User: The target is a bacterial demethylmenaquinone methyltransferase, with this sequence: MKQTQAYLMESNEEAFRLELKTDVEAVRKQALWCGVKTGLRVLDMGCGPGKTTEILHSMVAPTGSVVGADYSAERIAYAQEHHGGKPGIEFVRCNLTRTIEGLGLFDVIWVRFVLEYFRQESQEIVKRLRTLLKPGGYLCLIDLDNNCLGHYEMPEPMITLLPKLMAHIDEEFNFDTFAGRKLYSYLYDQNFENIQVELMAHHLIYGEARESDVFNWLKKLEIGTEKMRSFFTEYPGGAEAFLEDFRKFFLSPRRFTYTPLILCKGMRPYGEGVS

The starting minibinder is: MEEPREIMLNEDKSIDEIIEEVMEEYPGLNDEEDVYFMVKMVQGQAEIAEVVGPPGEDNLIDTLLQIEGIADIDDPEEKQRQTNMLFMQFLFGN

Computed backbone of the complex, before any changes:
């Protein structure tokens, strides 16, 4: 039967469940490091369907509150339906590339996995978000560094091509492969105080790859290479050969793959920005 | 051709049972073309968002653009920006 697509979705379902459990624990650990605690008013900028917002809410409840903000009316509607209706949580539509009004001020602004999609606008976004902090409040920036590039021992010609592919993606799609290494400097340039940095692993893959990692990496690479097929004309055997070579590499239990996660928080100075 | 319909996956069904339900709902797909499901995560459980056929990688992205409301953006520059961002979020999302 012609049902290859249906089988892929079955594997995807189980993989998503496993990833969601891991994300909850990771998010709580990151939020604790950022100083999220009972009683705070928190902005979750780029909240998507609201899962992270719900986690943050559980950490500030019962006396604190969280606002989840996202550009997508559809994601906000979903978040309202599935996570709204609890005291101290609300969802609003917001375009972070423009002036933001009407939200009030926050003790913590949480920006996780957002700036990597705004390579050109990131500095201005940080400047804008600073104005939404209470004096003494913290802006928390959390993003990946060296995204998709941390592999050993990737053979030629893949090891030479992969950084070029990521550079092409950054240029073509305003993505930031190296967002994490920039976060400190963004806060420094906006005169934040008490800046602190932490390094964690987002991906840490060695030995026999988990089914969830296999699906996530290989399926997404397959879709990405099809969209950018012309990029691979210089690769011996084209996009198909690249995918097969990556599959062999990724499935090898000898392979080590990791992705650094950078957490960076800074305090808005007291007595500044009162206008 | 009938508009794709949402089928609940939050029940404990095998993949074969889901395939049978889809093929009963869309009998023309059984003989000629692959069946493709759009899946979204809801509260730690996968739900099917849409059955898309005849499917391809482009059909998945086009379906995501519709679900996210990007297809309806009037400003061509903003539409392209949001399209690019959705594609990147699909590839690199966490």
């Amino acid at each position: 039967m012609k049902q290859t697509q249906a089988y892929l979705m079955e594997s995807n379902e189980e993989a998503f469940r496993l990833e969601l459990k891991t994300d909850v624990e990771a998010v709580r650990k990151q939020a604790l490091w950022c100083g999220v605690k009972t009683g705070l008013r928190v902005l979750d900028m780029g909240c998507g369907p609201g899962k992270t917002t719900e986690i943050l809410h559980s950490m500030v409840a019962p006396t604190g509150s969280v606002v989840g903000a996202d550009y997508s009316a559809e994601r906000i509607a979903y978040a309202q339906e599935h996570h709204g209706g609890k005291p101290g949580i609300e969802f609003v539509r917001c375009n972070l590339t423009r002036t933001i009004e009407g939200l009030g001020l926050f003790d913590v602004i949480w920006v996780r996995f957002v700036l990597e999609y705004f390579r050109q606008e990131s500095q201005e976004i940080v400047k804008r978000l600073r104005t939404l902090l209470k004096p003494g409040g913290y802006l928390c920036l959390i993003d990946l560094d060296n995204n998709c590039l941390g592999h050993y021992e990737m053979p030629e010609p893949m090891i030479t091509l992969l950084p070029k592919l990521m550079a092409h993606i950054d240029e073509e799609f305003n993505f930031d492969t190296f967002a994490g290494r920039k976060l400190y400097s963004y806060l420094y340039d906006q005169n934040f105080e008490n800046i602190q940095v932490e390094l964690m692993a987002h991906h840490l893959i060695y030995g026999e790859a988990r089914e969830s990692d296999v699906f996530n990496w290989l399926k997404k690479l397959e879709i990405g290479t099809e969209k950018m097929r012309s990029f691979f004309t210089e690769y011996p055997g084209g996009a198909e050969a690249f995918l097969e070579d990556f599959r062999k590499f990724f499935l090898s239990p000898r392979r080590f793959t990791y992705t650094p996660l950078i957490l960076c928080k800074g305090m808005r100075p007291y007595g500044e920005g009162v206008s | 051709m009938e508009e794709p319909r949402e089928i609940m996956l939050n029940e404990d069904k095998s993949i074969d049972e889901i395939i049978e339900e889809v093929m009963e709902e869309y009998p023309g797909l059984n003989d000629e073309e692959d069946v493709y499901f759009m899946v979204k995560m809801v509260q730690g459980q996968a739900e099917i968002a849409e059955v898309v056929g005849p499917p391809g990688e482009d059909n998945l992205i086009d379906t995501l653009l519709q679900i996210e409301g990007i297809a309806d953006i009037d400003d061509p520059e903003e539409k392209q920006r949001q399209t690019n961002m959705l594609f990147m979020q699909f590839l690199f999302g966490n």

All structures and binding effects here are computational predictions, with no experimental measurements behind them.

Is K13L predicted to be bad news for binding?

Reply: No, the prediction is neither good nor bad. K13 sits in a binder loop with no lasting contact to the target, and leucine finds none either. The binder moves somewhat, but trading a charge for a hydrophobic group here seems to offer the target nothing. The starting design stays.

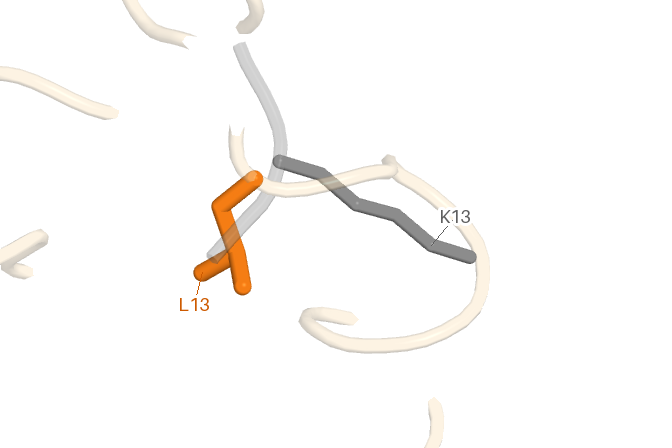
The K13L swap, with the old side chain in gray and the new one in orange; target residues, blue in these close-ups, are too distant to appear here. These views use one predicted model apiece and draw its polar contacts as dashes; some don't hold up in repeat predictions, and the text doesn't count them.

User: Does L9M leave predicted binding intact?

Reply: Yes, essentially untouched. In the binder's first helix, neither leucine nor the more flexible methionine holds on to the target. The binder settles a little differently, and the swap is not kept.

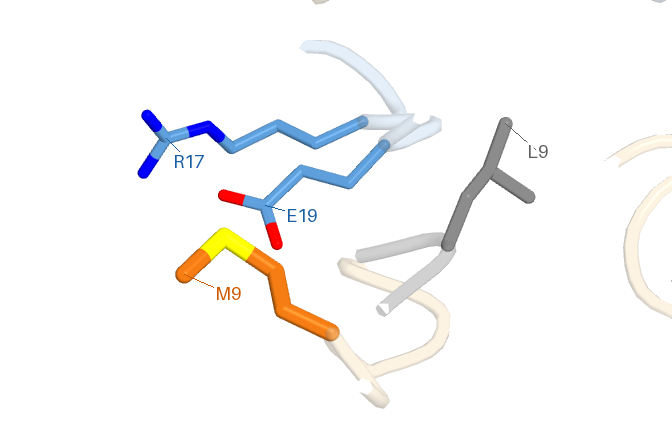
L9M with target R17 and E19, the old binder laid onto the new pose.

User: After G44Y+I67N, is the binder expected to bind more or less avidly?

Reply: Less avidly, it seems, so both swaps are dropped. G44, in binder helix 3, has no regular target partner, and I67, in helix 4, only grazes target E74. The mutant cannot be placed reliably, so its new contacts are unknown. A large ring may not fit where glycine was, or a polar asparagine may weaken the binder's own packing, but neither swap can be singled out.

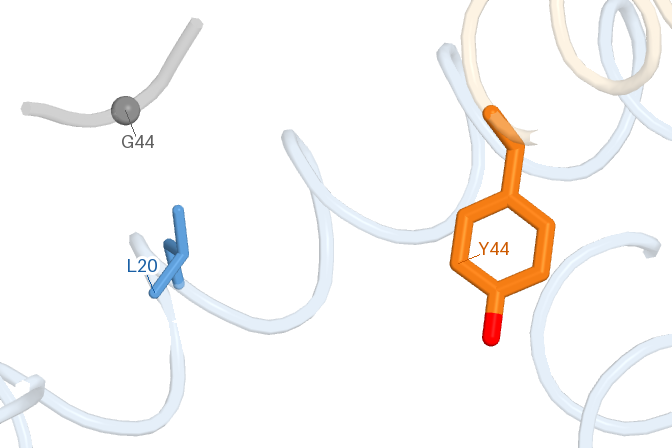
G44Y with target L20, the mutant laid onto the earlier design's pose.

User: Is the E32D mutant predicted to improve on the best design so far?

Reply: No, it comes out roughly equal. E32, in binder helix 3, just brushes target K2, and aspartate does the same despite some movement of the binder. Keeping the negative charge while shortening the side chain appears to matter little at such a marginal contact. E32 stays.

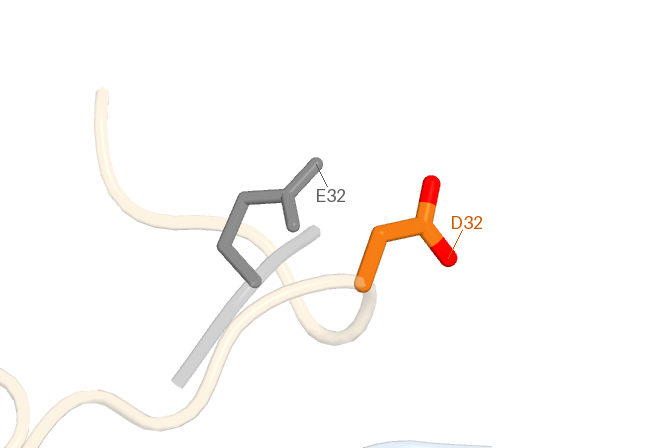
E32D, with the old binder laid onto the new pose and no target residue near enough to draw.

User: Would E68G+F92T help or hurt the modelled interaction?

Reply: Hurt, and the pair is discarded. E68, in binder helix 4, hydrogen-bonds to target S72 and lies against target R75, forming a salt bridge with it. F92, in helix 5, nestles among target C148, M166, I169 and F175.

The mutant has no trustworthy placement. Glycine cannot supply the salt bridge and tends to loosen helices, while threonine is small and polar for such a hydrophobic pocket. Either loss could plausibly explain the result.

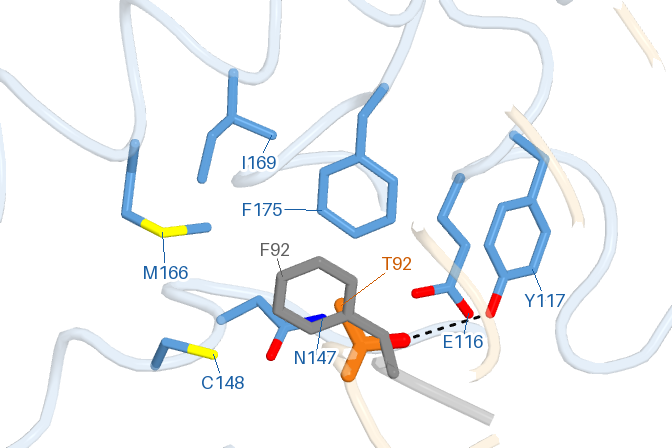
F92T amid target residues including C148, M166, I169 and F175.

User: Is M41L bad news for binding in the predictions?

Reply: No, nor is it good news. Position 41, in binder helix 3, makes no persistent target contact as methionine or leucine. The binder adjusts and its L91 loses touch with target K220, apparently at little cost. The swap is left behind.

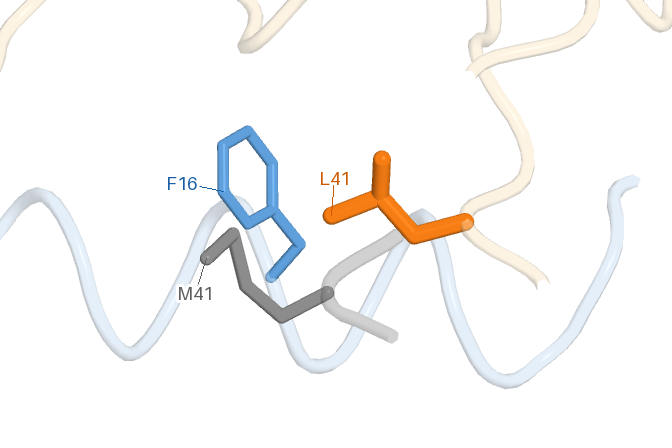
M41L with target F16, the old binder laid onto the new pose.

User: Does modelled binding survive F90L?

Reply: Yes, it is about the same. F90, in binder helix 5, rests against target I223, whereas the smaller leucine only skims target K220. As the binder moves, its L91 leaves K220, but its I7, M38 and K40 reach target E10, F215 and F16, respectively. Those gains may offset the losses. The starting design remains the best design so far.

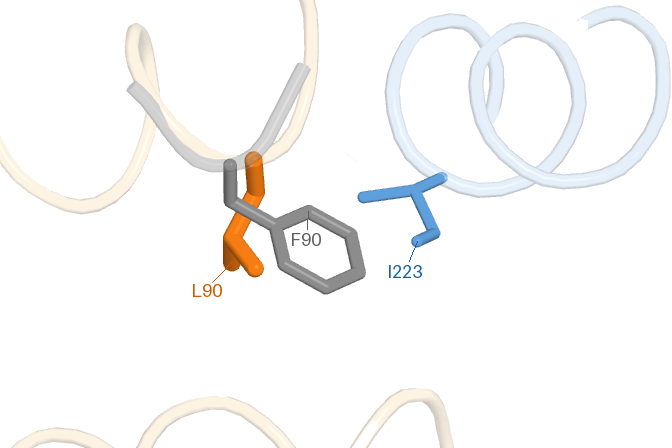
F90L beside target I223.

User: With R81N, is the predicted binding more or less avid?

Reply: Apparently neither. R81, in binder helix 5, makes only glancing contact with target N95, T97 and F118, and the shorter asparagine gives that up. With a small repositioning, binder I19 meets target M9. The arginine's light touches seem to contribute little, though replacing it gains nothing and the swap is not adopted.

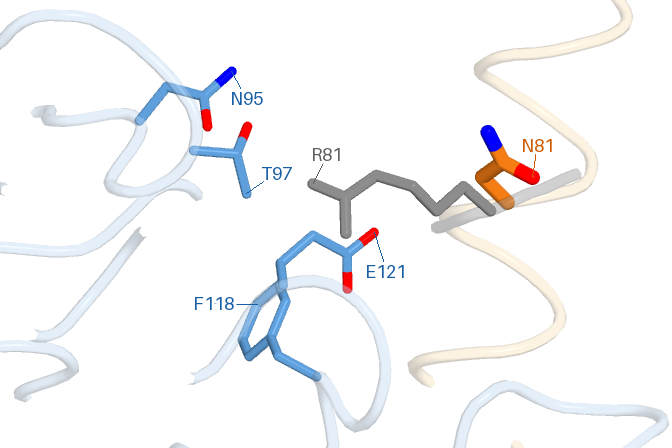
R81N with target N95, T97, F118 and E121.

User: Do the predictions put Y36L ahead of the best design so far?

Reply: No, they are roughly level. Y36, in binder helix 3, leans on target Q5. With leucine, the binder adopts a different pose, and the new side chain lies against target N12 and F215. Finding other partners without any predicted benefit suggests that this helix has no strongly preferred resting place. Y36 is retained.

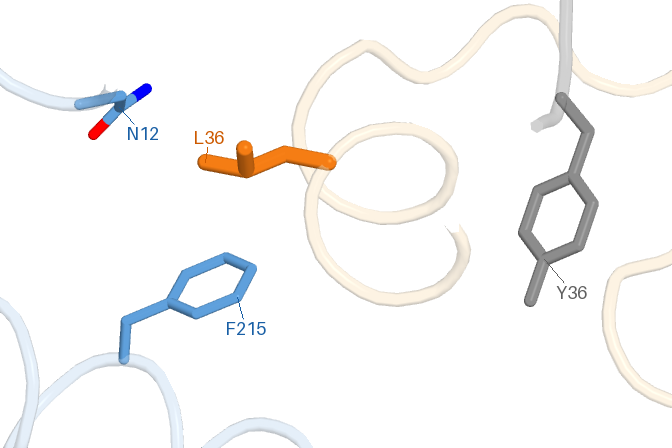
Y36L with target N12 and F215, the old binder laid onto the new pose.

User: Would F92W be expected to help or hurt the interaction?

Reply: Hurt. Binder F92 occupies the pocket of target C148, M166, I169 and F175, and with tryptophan there is no dependable model of the complex. This swap comes alone, so the setback belongs to position 92. Tryptophan is aromatic too, but its larger ring system and polar NH may fit poorly. Together with the earlier threonine mutant, this suggests a pocket suited to phenylalanine's size and shape. F92 stays.

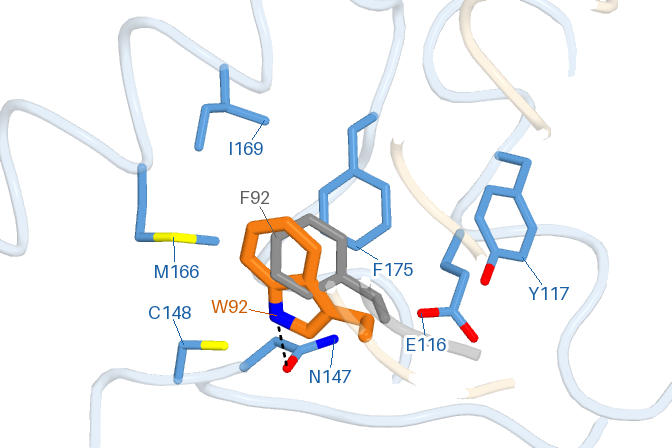
F92W amid target residues including C148, M166, I169 and F175.

User: Is F87M+M88W bad news for predicted binding?

Reply: Yes, very bad news, and neither swap is kept. Both positions are in binder helix 5. F87 lies against target F173 and K227, while M88 fits among target Y117, I169, F173 and F175.

The mutant's position on the target is too uncertain to read contacts from. A flexible methionine can mold itself to an aromatic cluster where a rigid tryptophan might clash, and removing the ring at 87 could also cost packing. Their shares of the damage cannot be separated.

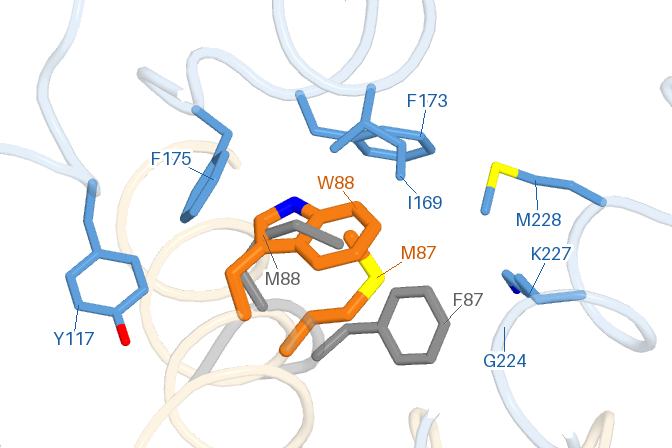
F87M+M88W with target residues including Y117, I169, F173, F175 and K227.

User: Does G69M leave binding intact in the model?

Reply: Yes, and it improves predicted binding. G69, in binder helix 4, hardly reaches target E74. Methionine extends across target Y71, S72 and E74, and the binder takes up a different pose.

The likely benefit is a flexible, nonpolar side chain covering surface that glycine leaves bare, including a tyrosine ring. Methionine also favors a helix more than glycine does, and the new pose may contribute. G69M is carried forward as the best design so far.

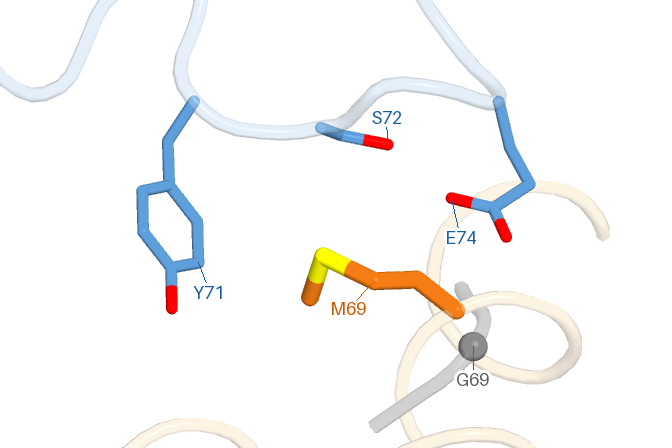
G69M with target Y71, S72 and E74.

User: After adding P55A to that design, is binding predicted to be more or less avid?

Reply: It looks unchanged. Neither proline nor alanine at this spot in binder helix 4 engages the target. The binder shifts, separating its D31 and E33 from the like charges of target E13 and E19, but E33 also loses a hydrogen bond to target S212. These effects may cancel, and the swap is set aside.

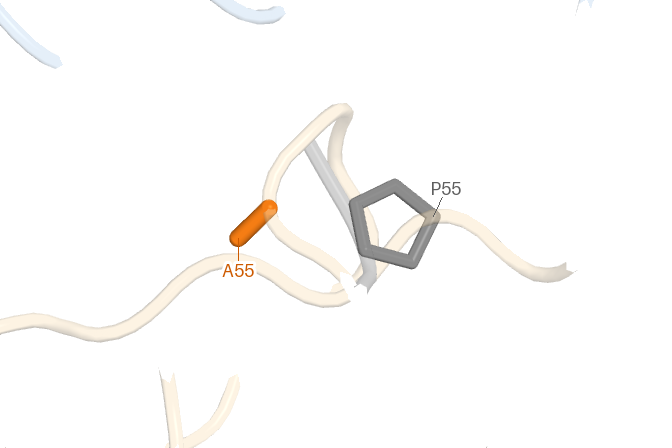
P55A, with no target residue close enough to be drawn.

User: Is the D58W mutant a predicted improvement on the best design so far?

Reply: No, it is roughly equal. D58, in binder helix 4, forms a salt bridge with target K51. Tryptophan replaces that with packing against target L20 and K51, seemingly an even trade.

With the accompanying movement, binder V52 meets target F215. As with P55A, binder D31 and E33 move away from the target's acidic residues and the bond to target S212 goes. The design with G69M alone stays ahead by default.

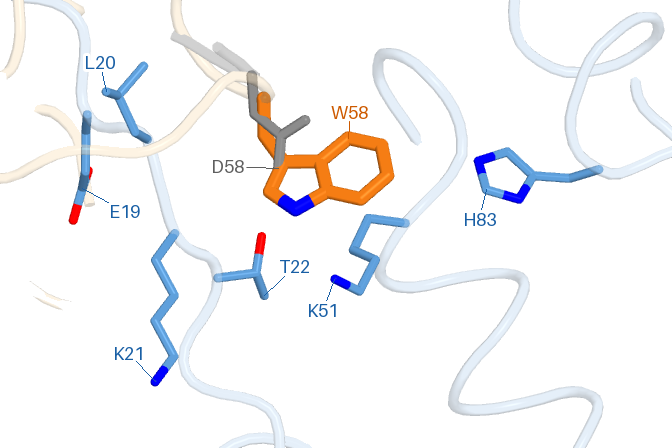
D58W with target residues including L20 and K51.

User: Would P55A+Q89M help or hurt, according to the predictions?

Reply: Neither, really. Binder position 55 again has no target partner. Q89, in binder helix 5, hydrogen-bonds to target R75 and sits against target Y117; methionine keeps the Y117 contact but loses the bond.

Elsewhere, binder M1 and V52 gain target F215, and binder F87 gains target I223. Binder Y36 leaves target K219, and binder D31 moves away from target E13. The hydrogen bond at 89 looks dispensable in this setting, but the pair is not kept.

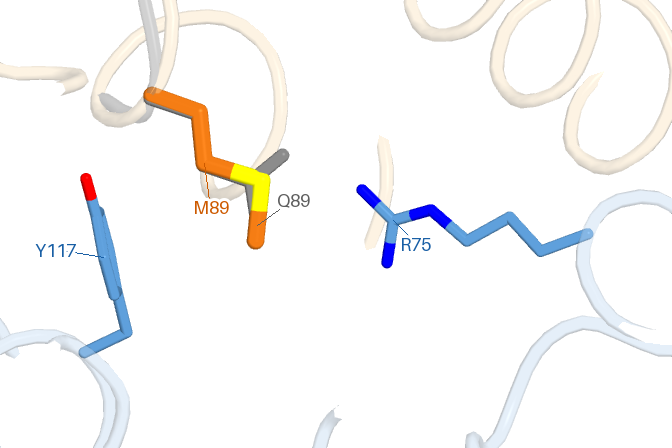
Q89M with target R75 and Y117.

User: Is E25K+Q89M bad news for modelled binding?

Reply: No, it is very good news: predicted binding improves greatly, and both swaps are kept. Position 25, in binder helix 2, has no stable target contact as glutamate or lysine. M89 again retains target Y117 and gives up the hydrogen bond to target R75.

The broader change is a repositioning. Binder Y36 and F37 now lie against target E226, with Y36 also hydrogen-bonding to it. Binder D16, D31 and E33 no longer sit close to target E81, E13 and E19, respectively, which probably eases repulsion.

Making an acidic binder less negative could encourage this arrangement, but the contacts at the swapped positions do not explain the gain. Q89M brings no predicted benefit alongside P55A, and E25K is never tried alone, so the credit goes to the pair.

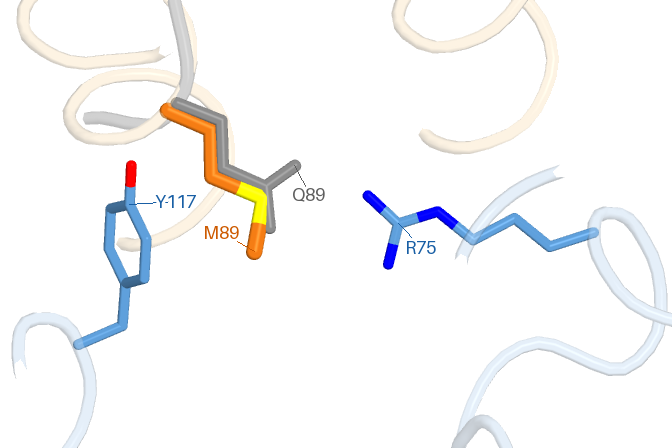
Q89M with target R75 and Y117.

User: Which design is best overall?

Reply: The one with E25K+G69M+Q89M, which is predicted to bind far better than the starting design and has a confidently modelled interface. Its sequence is: MEEPREIMLNEDKSIDEIIEEVMEKYPGLNDEEDVYFMVKMVQGQAEIAEVVGPPGEDNLIDTLLQIEMIADIDDPEEKQRQTNMLFMMFLFGN

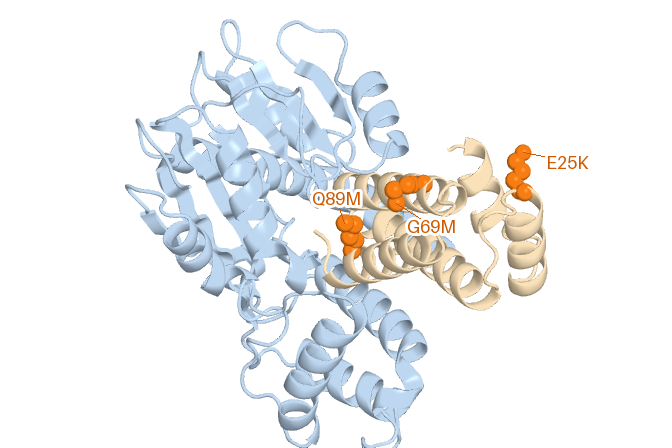
The whole final complex, with the target in pale blue, the binder in pale orange and the side chains that differ from the start as orange spheres.

User: What does this target want from a binder?

Reply: The predictions favor a hydrophobic face on binder helix 5. F92 fills the pocket of target C148, M166, I169 and F175, and M88 fits among target Y117, I169, F173 and F175. Binder M85 and M89 also cover target Y117, while F87, F90 and L91 meet the target helix running from K220 to K227. Position 90 tolerates leucine in the starting design.

In binder helix 4, the predictions favor methionine over glycine at 69, against target Y71, S72 and E74. The final model also pairs binder D58 and D62 with target K51 and R75, although tryptophan does about as well at 58. In helix 3, binder Y36 hydrogen-bonds to target E226, K40 and E47 form salt bridges with target E226 and K219, and the nonpolar I48 and V51 cover target F215. Most of these supporting contacts are not probed individually.

The predictions argue against tryptophan at 92 and against the pairs F87M+M88W, E68G+F92T and G44Y+I67N. More tentatively, they favor keeping the binder's acidic side chains away from the target's, as in the mutant combining lysine at 25 with methionine at 89.